# Mutating an antibody Fv against NrdH-redoxin

This antibody covers a patch of Methanomicrobiales NrdH-redoxin where a phenylalanine and a proline sit among acidic side chains, next to a hydrophobic stretch of methionine and leucine. Structures and effects alike come from comparing computed models, and nothing here is measured.

Target: MGAGFIVYTLEFCPRCEILKEFLSNRQISYTIADMSSAKALTELRMNGVFVQEAPVLQSGKKFLTSKDLFTGDQVNEETVLQLC

Starting Fv: VH: DVQLQESGPSLVKPSQTLSLTCSVTGDSDGFGSWSWIRKFPGNRLEYMGYVNVFGVTHYNPSLKSRISITRDTSKNQYYLDLNSVTTEDTATYYCANERHGYWGQGTLVTVSA VL: DIVLTQSPATLSVTPGNSVSLSCRASQSVSKHLHWYQQKSHESPRLLIKAASERLSGIPSRFSGSGSGTDFTLSINSVETEDFGMYFCQQTYLGVLTFGGGTKLEIK

The two are predicted to dock like this:
């Protein structure tokens, strides 16, 4: 898997900010997809991701939901790093 | 162009519910949330809460027992209800989408007997 | 709650001079601090997002800097249209909060 992640975000999303900071602090490259846009929601739906919360982390064809990514407000570090 | 406009009563009696409507016109694709913010006399701003594209709400804890933010996406309207108002709720009320920097003009609501 | 403390409360300046406005957070907000201008009888206007990103249409004399807990809004060569209130806002954690504001007024 490459270094490129896609982080699906919403406005006013503390977990989104925590995830982005986690990735930035580890110098892991990512791009942002706006989960409030029709384009991003269509992409998630086409990949079988039917969630109503952010963030969602995509690495290639793999998707981790906010439920997968977090315990409370702490990033599940090993889960994310396994995708690197 | 996107425009946000607050509407509702300018005078509300103590103990009543303050109800405001935010009407949004123009292309709001990519708006992820709609916020309510108020400005008290003396220029203090207070963030009241928001509703997002999924209908999930977040409220300022200081208001949480009294506030309700709802939406009607078919009308592109967003509503603020603030219960049991007192004179301390006198303020100018704004609706906003902060990501895009859009704010309504604001509506002054006076709570007075 | 994250408390944002703005200083000074009032800043008097002669047009043409430069000023700096301070916003200090009680705990780190990373770069998720935003600056608003509000003139009398107007809605707040977003100037700077994410500490340093100037919005389209905002004059280049406005700039923002900082991260973590200490943030600065700088206005080079203040113009008469710049007088009014300036607020910082954090969107990082918890309830979103505003600073108490700095009033920029003519000296």
């Amino acid at each position: 898997m490459g270094a490129g992640f896609i982080v699906y975000t919403l406005e006013f999303c503390p977990r989104c900010e925590i995830l982005k900071e986690f990735l930035s602090n580890r110098q892991i490259s990512y791009t942002i997809a706006d989960m409030s846009s029709a384009k991003a929601l269509t992409e998630l739906r086409m990949n079988g991701v039917f969630v109503q919360e952010a963030p969602v982390l995509q690495s290639g064809k793999k998707f981790l939901t906010s439920k997968d990514l977090f315990t409370g407000d702490q990033v599940n570090e090993e889960t994310v790093l396994q995708l690197c | 162009d996107v425009q946000l406009q607050e509407s509702g009563p300018s005078l509300v009696k103590p103990s009543q519910t303050l109800s405001l409507t935010c009407s949004v016109t123009g292309d709001s694709d990519g708006f992820g949330s709609w916020s309510w913010i108020r400005k008290f006399p003396g220029n203090r701003l207070e963030y009241m809460g928001y509703v997002n594209v999924f209908g999930v709400t977040h409220y300022n804890p200081s208001l949480k027992s009294r506030i309700s933010i709802t939406r009607d996406t078919s009308k592109n309207q967003y509503y603020l209800d603030l219960n049991s108002v007192t004179t301390e709720d006198t303020a100018t009320y704004y609706c906003a989408n902060e990501r895009h920097g859009y704010w309504g003009q604001g509506t002054l609501v006076t709570v007075s007997a | 709650d994250i408390v944002l403390t703005q200083s000074p409360a009032t800043l008097s300046v002669t047009p043409g001079n430069s000023v700096s406005l301070s916003c200090r957070a009680s705990q780190s907000v990373s770069k998720h601090l935003h600056w608003y201008q509000q003139k009398s009888h107007e809605s707040p206007r977003l100037l700077i997002k994410a500490a340093s990103e100037r919005l389209s249409g905002i004059p280049s004399r406005f700039s923002g800097s900082g991260s973590g807990t200490d943030f600065t809004l700088s206005i080079n060569s203040v113009e008469t249209e710049d007088f009014g209130m300036y607020f910082c806002q954090q969107t990082y954690l918890g309830v979103l909060t505003f600073g108490g504001g700095t009033k920029l007024e003519i000296k």

HC and LC mark the binder's heavy and light chains, each numbered sequentially. Residues without a chain label belong to the target.

At the start, HC Tyr50, HC Glu98 and LC Leu96 gather around Phe12, while HC Ser33 hydrogen-bonds to Glu11. HC Phe54 lies against Leu10, Met35, Leu41 and Gln52.

## HC F31Q/E98S

Predicted effect on affinity: detrimental. HC Phe31 in CDR-H1 only grazes Glu11 and Ser36, whereas HC Glu98 in CDR-H3 rests against Phe12. Serine may be too short to reach that ring, but the variant cannot be placed reliably, and either mutation could be responsible.

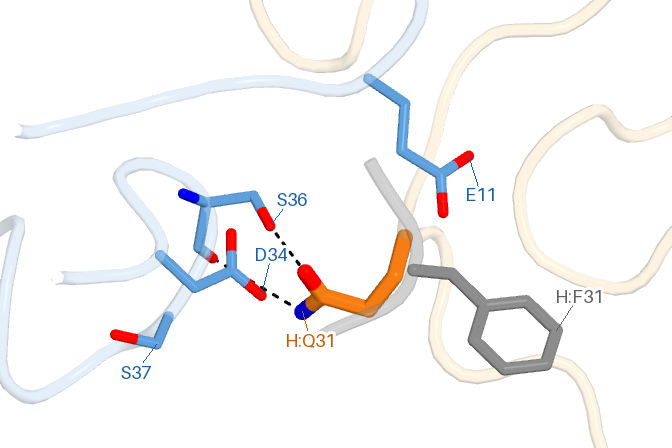
HC F31Q near Glu11 and Ser36, with the old side chain gray, the new one orange and target residues blue. Each close-up shows one of several predicted models, with close polar atoms joined by dashes; the text goes by what most predictions agree on, which may be fewer bonds.

## HC R99K and LC H32Q

When this pair is modeled, the complex is stabilized, making it the running best. In CDR-H3, HC Lys99 keeps arginine's contact with Glu11 and adds a hydrogen bond to Thr9. In CDR-L1, LC Gln32 gives up histidine's hydrogen bond to Glu17.

CDR-H1 also trades contacts: three hydrogen bonds go, but HC Phe31 meets Asp34 and Ser37, and HC Gly32 pairs backbones with Ser36. Lysine's compact charged tip may suit this acidic area, though its contribution is not isolated.

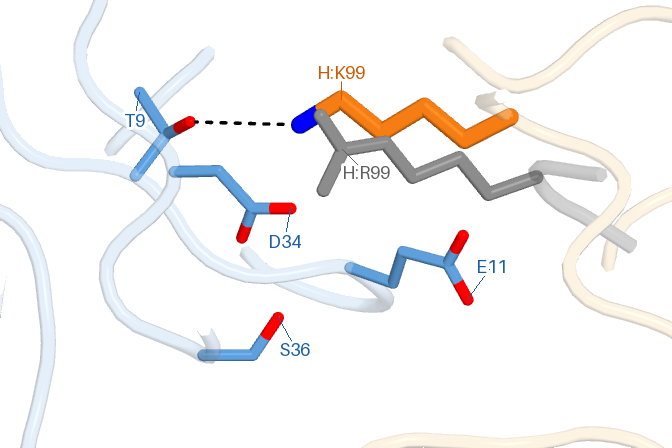
HC R99K with Thr9, Glu11, Asp34 and Ser36.

## HC N52H and LC L93P

Applied to this binder, these mutations are predicted to be strongly detrimental. HC Asn52 in CDR-H2 hardly reaches Leu10, and LC Leu93 in CDR-L3 leans on Pro14. No dependable complex emerges; proline might distort its loop, or histidine might crowd its neighbors.

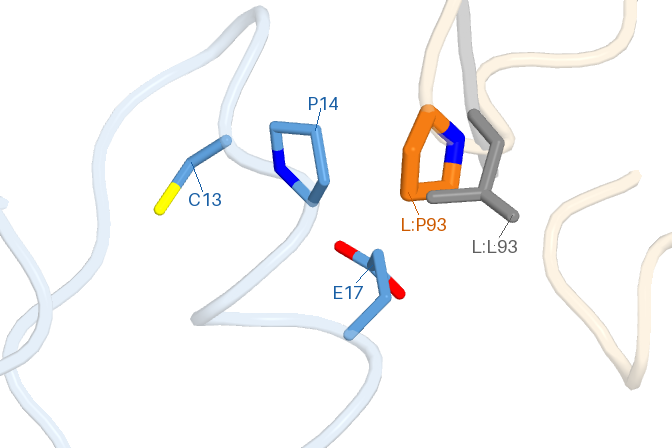
LC L93P overlaid on the earlier pose, beside Cys13, Pro14 and Glu17.

## HC S33I/H58Y

Expected consequence: weakened binding. HC Ser33 in CDR-H1 brushes Ser36, and HC His58 in CDR-H2 contacts Phe12. Both replacements are bulkier, so crowding is plausible, although their contacts remain uncertain.

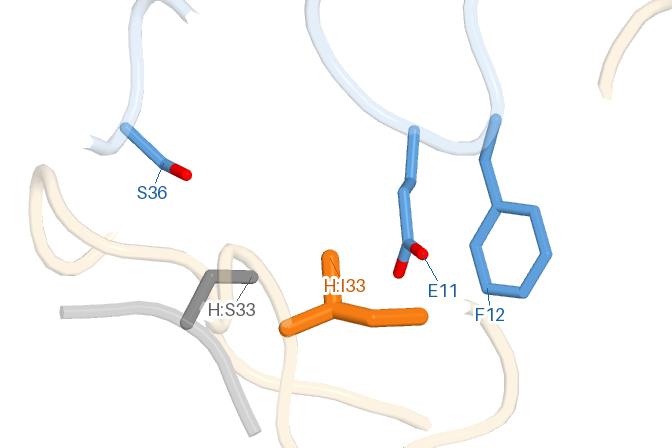
HC S33I with Glu11, Phe12 and Ser36.

## HC Y50K/F54Y

This CDR-H2 variant looks, in the model, like a much worse binder than the running best. HC Tyr50 contacts Phe12 and bonds to the Glu11 backbone, while HC Phe54 covers Met35, Leu41 and Gln52. The variant finds no convincing placement, perhaps because both mutations bring polarity to hydrophobic contacts.

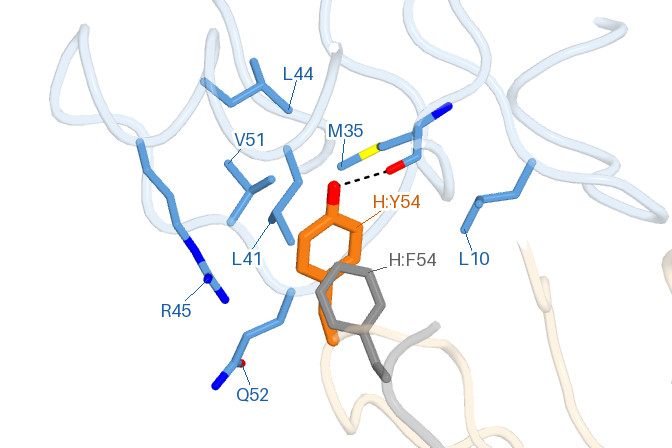
HC F54Y with Leu10, Met35, Leu41 and Gln52.

## HC H100T and LC G94S

Computed effect on affinity: detrimental. HC His100 in CDR-H3 hydrogen-bonds to Asp34, which the shorter threonine may not reach. LC Gly94 in CDR-L3 only skims Phe12. The new arrangement is too uncertain to apportion blame.

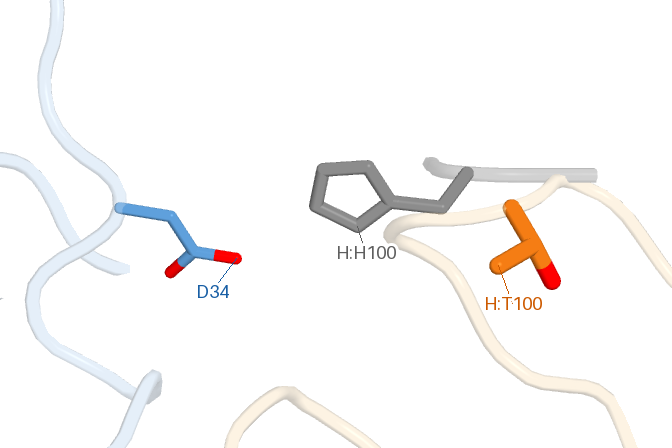
HC H100T overlaid on the earlier pose, beside Asp34.

## HC K99P and LC Q32M

When these mutations are modeled, the complex is greatly destabilized and has no trustworthy geometry. Proline removes HC Lys99's charge and hydrogen-bond donors beside Thr9 and Glu11. That seems likelier to matter than replacing LC Gln32, which has only marginal contact with Glu17 and Lys20.

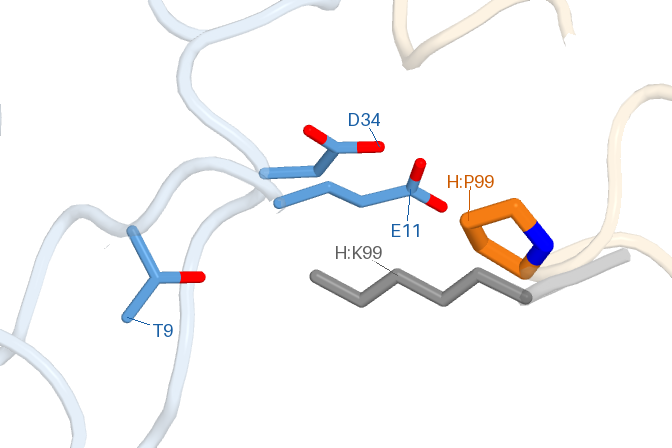
HC K99P overlaid on the earlier pose, with Thr9, Glu11 and Asp34.

## HC G32A and LC S30K

This pair is predicted to be highly detrimental to binding. A methyl group could disturb HC Gly32's backbone bond with Ser36. In CDR-L1, lysine may overshoot Glu21, the hydrogen-bond partner of LC Ser30, despite its complementary charge. Without a reliable structure, both ideas are guesses.

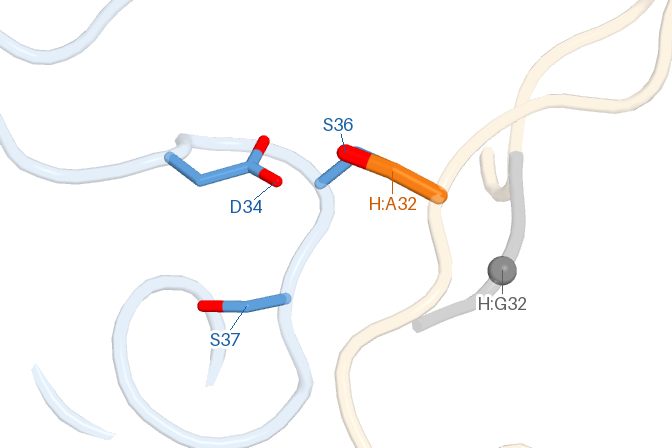
HC G32A with Asp34, Ser36 and Ser37.

## HC G30H/G32A/S33A/Y50F

Predicted consequence: greatly weakened binding. The three small CDR-H1 residues all lie along Ser36, and losing two glycines may restrict that approach. HC Y50F also removes a hydroxyl, the likely link to the Glu11 backbone. The new contacts cannot be established.

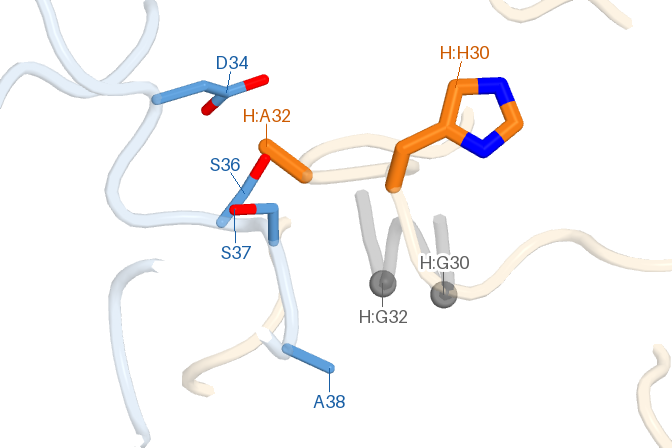
HC G30H/G32A overlaid on the earlier pose, with Asp34, Ser36, Ser37 and Ala38.

## LC T91S/L93S/G94H/L96P

This CDR-L3 variant looks like a far better binder in the prediction and becomes the running best. The Fv shifts on the target. LC His94 hydrogen-bonds to the Phe12 backbone and lies against Pro14, where glycine offered little. LC Ser91 contacts Phe12, whereas threonine only brushed Glu17, and LC Pro96 keeps leucine's contact with Phe12.

LC Ser93 largely lets go of Pro14, but LC Tyr92 picks it up. Closer wrapping of Phe12 and Pro14 apparently outweighs losses on the heavy chain, including the HC Gly32 bond to Ser36. The credit belongs to the set.

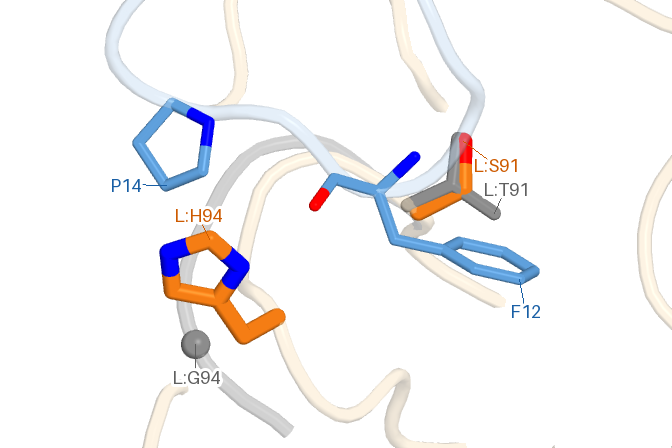
LC T91S/G94H beside Phe12 and Pro14, with the old binder overlaid on the new pose.

## HC S33T and LC Y92L

Expected effect on affinity: detrimental. HC Ser33 now bonds to Glu11 through both side chain and backbone; threonine loses the backbone bond but touches Phe12. LC Leu92 keeps Glu17 and loses tyrosine's contact with Pro14, suggesting that the broad ring spans this helix better. Extra heavy-chain packing around Phe12 does not compensate.

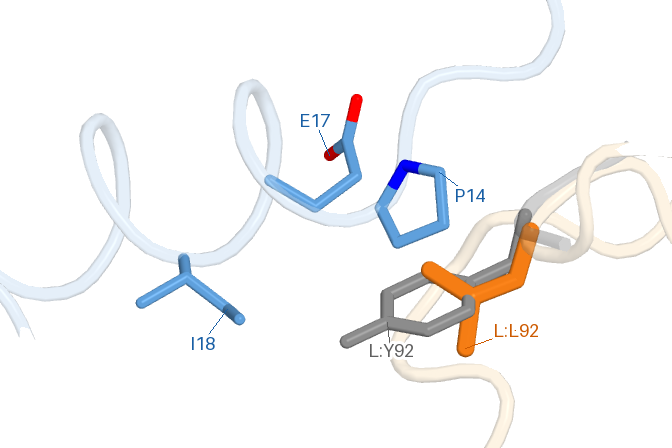
LC Y92L with Pro14, Glu17 and Ile18.

## HC V56I and LC V95S

When this pair is modeled, the complex is stabilized, and both mutations are kept. HC Ile56 in CDR-H2 grazes Gln52 just as valine does, and LC position 95 makes no lasting contact either way. The benefit may be indirect: LC Tyr92 gains a backbone-to-backbone bond with Cys13, and LC Ser30 meets Glu17.

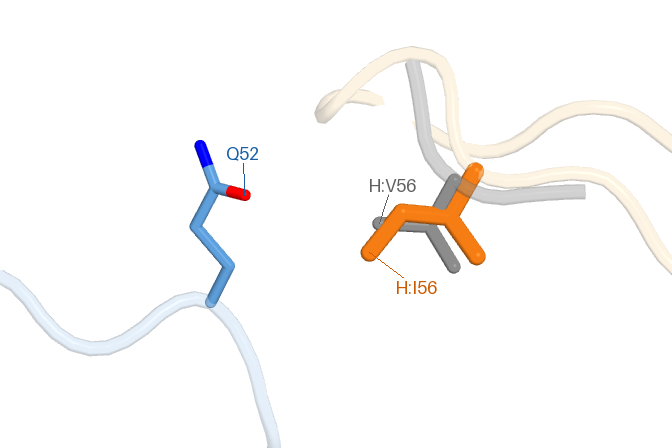
HC V56I beside Gln52.

## HC G30D/S33K

Applied to the running best, these mutations are predicted to be very detrimental. HC Asp30, like glycine, scarcely reaches Ser36. HC Lys33 swaps serine's hydrogen bonds to Glu11 for a salt bridge. However, Glu11 loses its bond to the HC Lys99 backbone and ends up near the like-charged HC Glu98, so the salt bridge probably costs more than it returns.

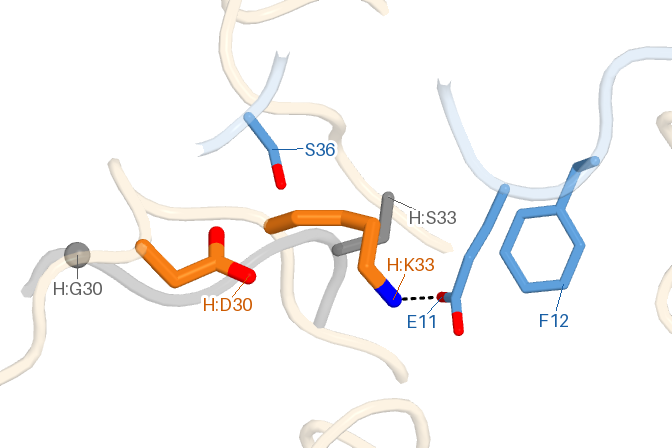
HC G30D/S33K with Glu11, Phe12 and Ser36.

## HC D29I/G30A

Computed consequence: strengthened binding, and a new running best. The old CDR-H1 residues lightly touch Ala38 and Ser36, and their replacements make no persistent contact. Instead, HC Phe31 reaches Leu41 and HC Gly32 regains its backbone bond with Ser36. A reshaped loop may explain the gain, even though HC Ser33 and HC Lys99 lose backbone bonds to Glu11 and HC Phe54 leaves Leu10.

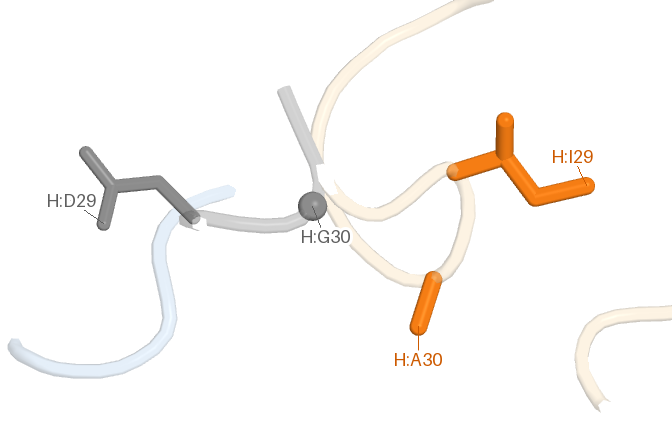
HC D29I/G30A, with the old binder overlaid on the new pose and no target residue near enough to draw.

## HC Y50F/F54Y and LC Y92R/P96L

The modeled variant looks like a far worse binder than the running best. HC Phe50 still touches Phe12, and HC Tyr54 keeps its packing while adding a bond to the Val51 backbone. The damage appears to lie in CDR-L3: LC Arg92 abandons Cys13, Pro14 and Glu17, while LC Leu96 and LC Ser91 both lose Phe12.

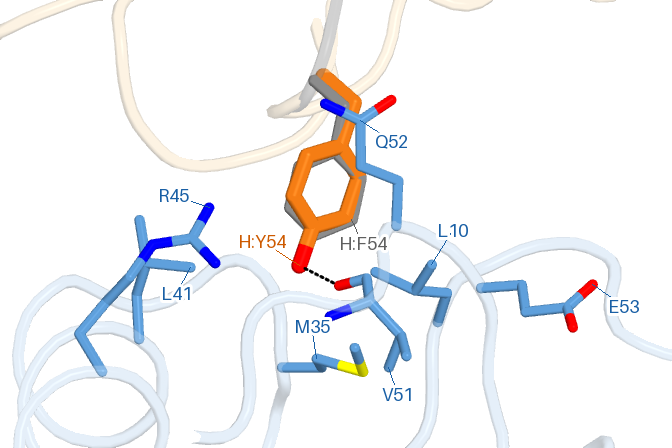
HC F54Y with Met35, Leu41, Val51 and Gln52.

## What this target wants from a binder

The best design carries HC D29I/G30A/V56I/R99K and LC H32Q/T91S/L93S/G94H/V95S/L96P. Its interface is modeled confidently, and it is predicted to bind far better than the start.

Final Fv: VH: DVQLQESGPSLVKPSQTLSLTCSVTGDSIAFGSWSWIRKFPGNRLEYMGYVNVFGITHYNPSLKSRISITRDTSKNQYYLDLNSVTTEDTATYYCANEKHGYWGQGTLVTVSA VL: DIVLTQSPATLSVTPGNSVSLSCRASQSVSKQLHWYQQKSHESPRLLIKAASERLSGIPSRFSGSGSGTDFTLSINSVETEDFGMYFCQQSYSHSPTFGGGTKLEIK

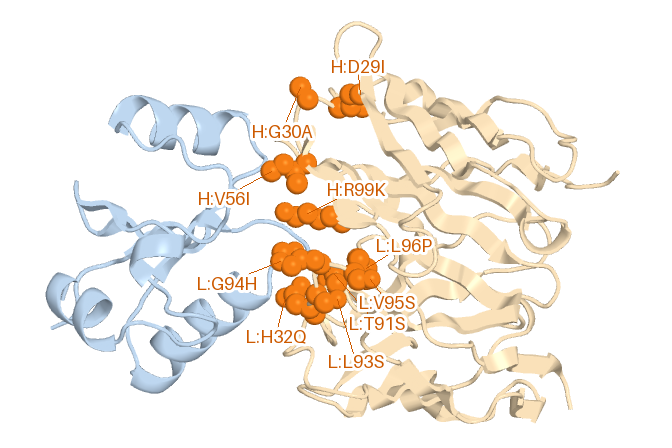
The final complex, with the target pale blue, the binder pale orange and mutated side chains as orange spheres.

The predictions favor enclosing Phe12 and Pro14 with rings (HC Tyr50, LC Tyr92, LC His94 and LC Pro96) and a small LC Ser91, backed by hydrogen bonds to the target's backbone. They favor hydrophobic aromatics near Leu41, supplied by HC Phe31 and HC Phe54. For the acidic residues, HC Lys99 lies against Glu11 and forms a salt bridge with Asp34, while polar LC Gln32 ends up hydrogen-bonded to Glu17.

They also favor keeping glycine at HC 32 and serine at HC 33, and avoiding proline at HC 99 or LC 93 and nonaromatic residues at LC 92. Extra positive charge is no shortcut: designs with lysine at HC 33, HC 50 or LC 30, or arginine at LC 92, all fare much worse. Because every design combines mutations, these preferences for individual positions remain inferences.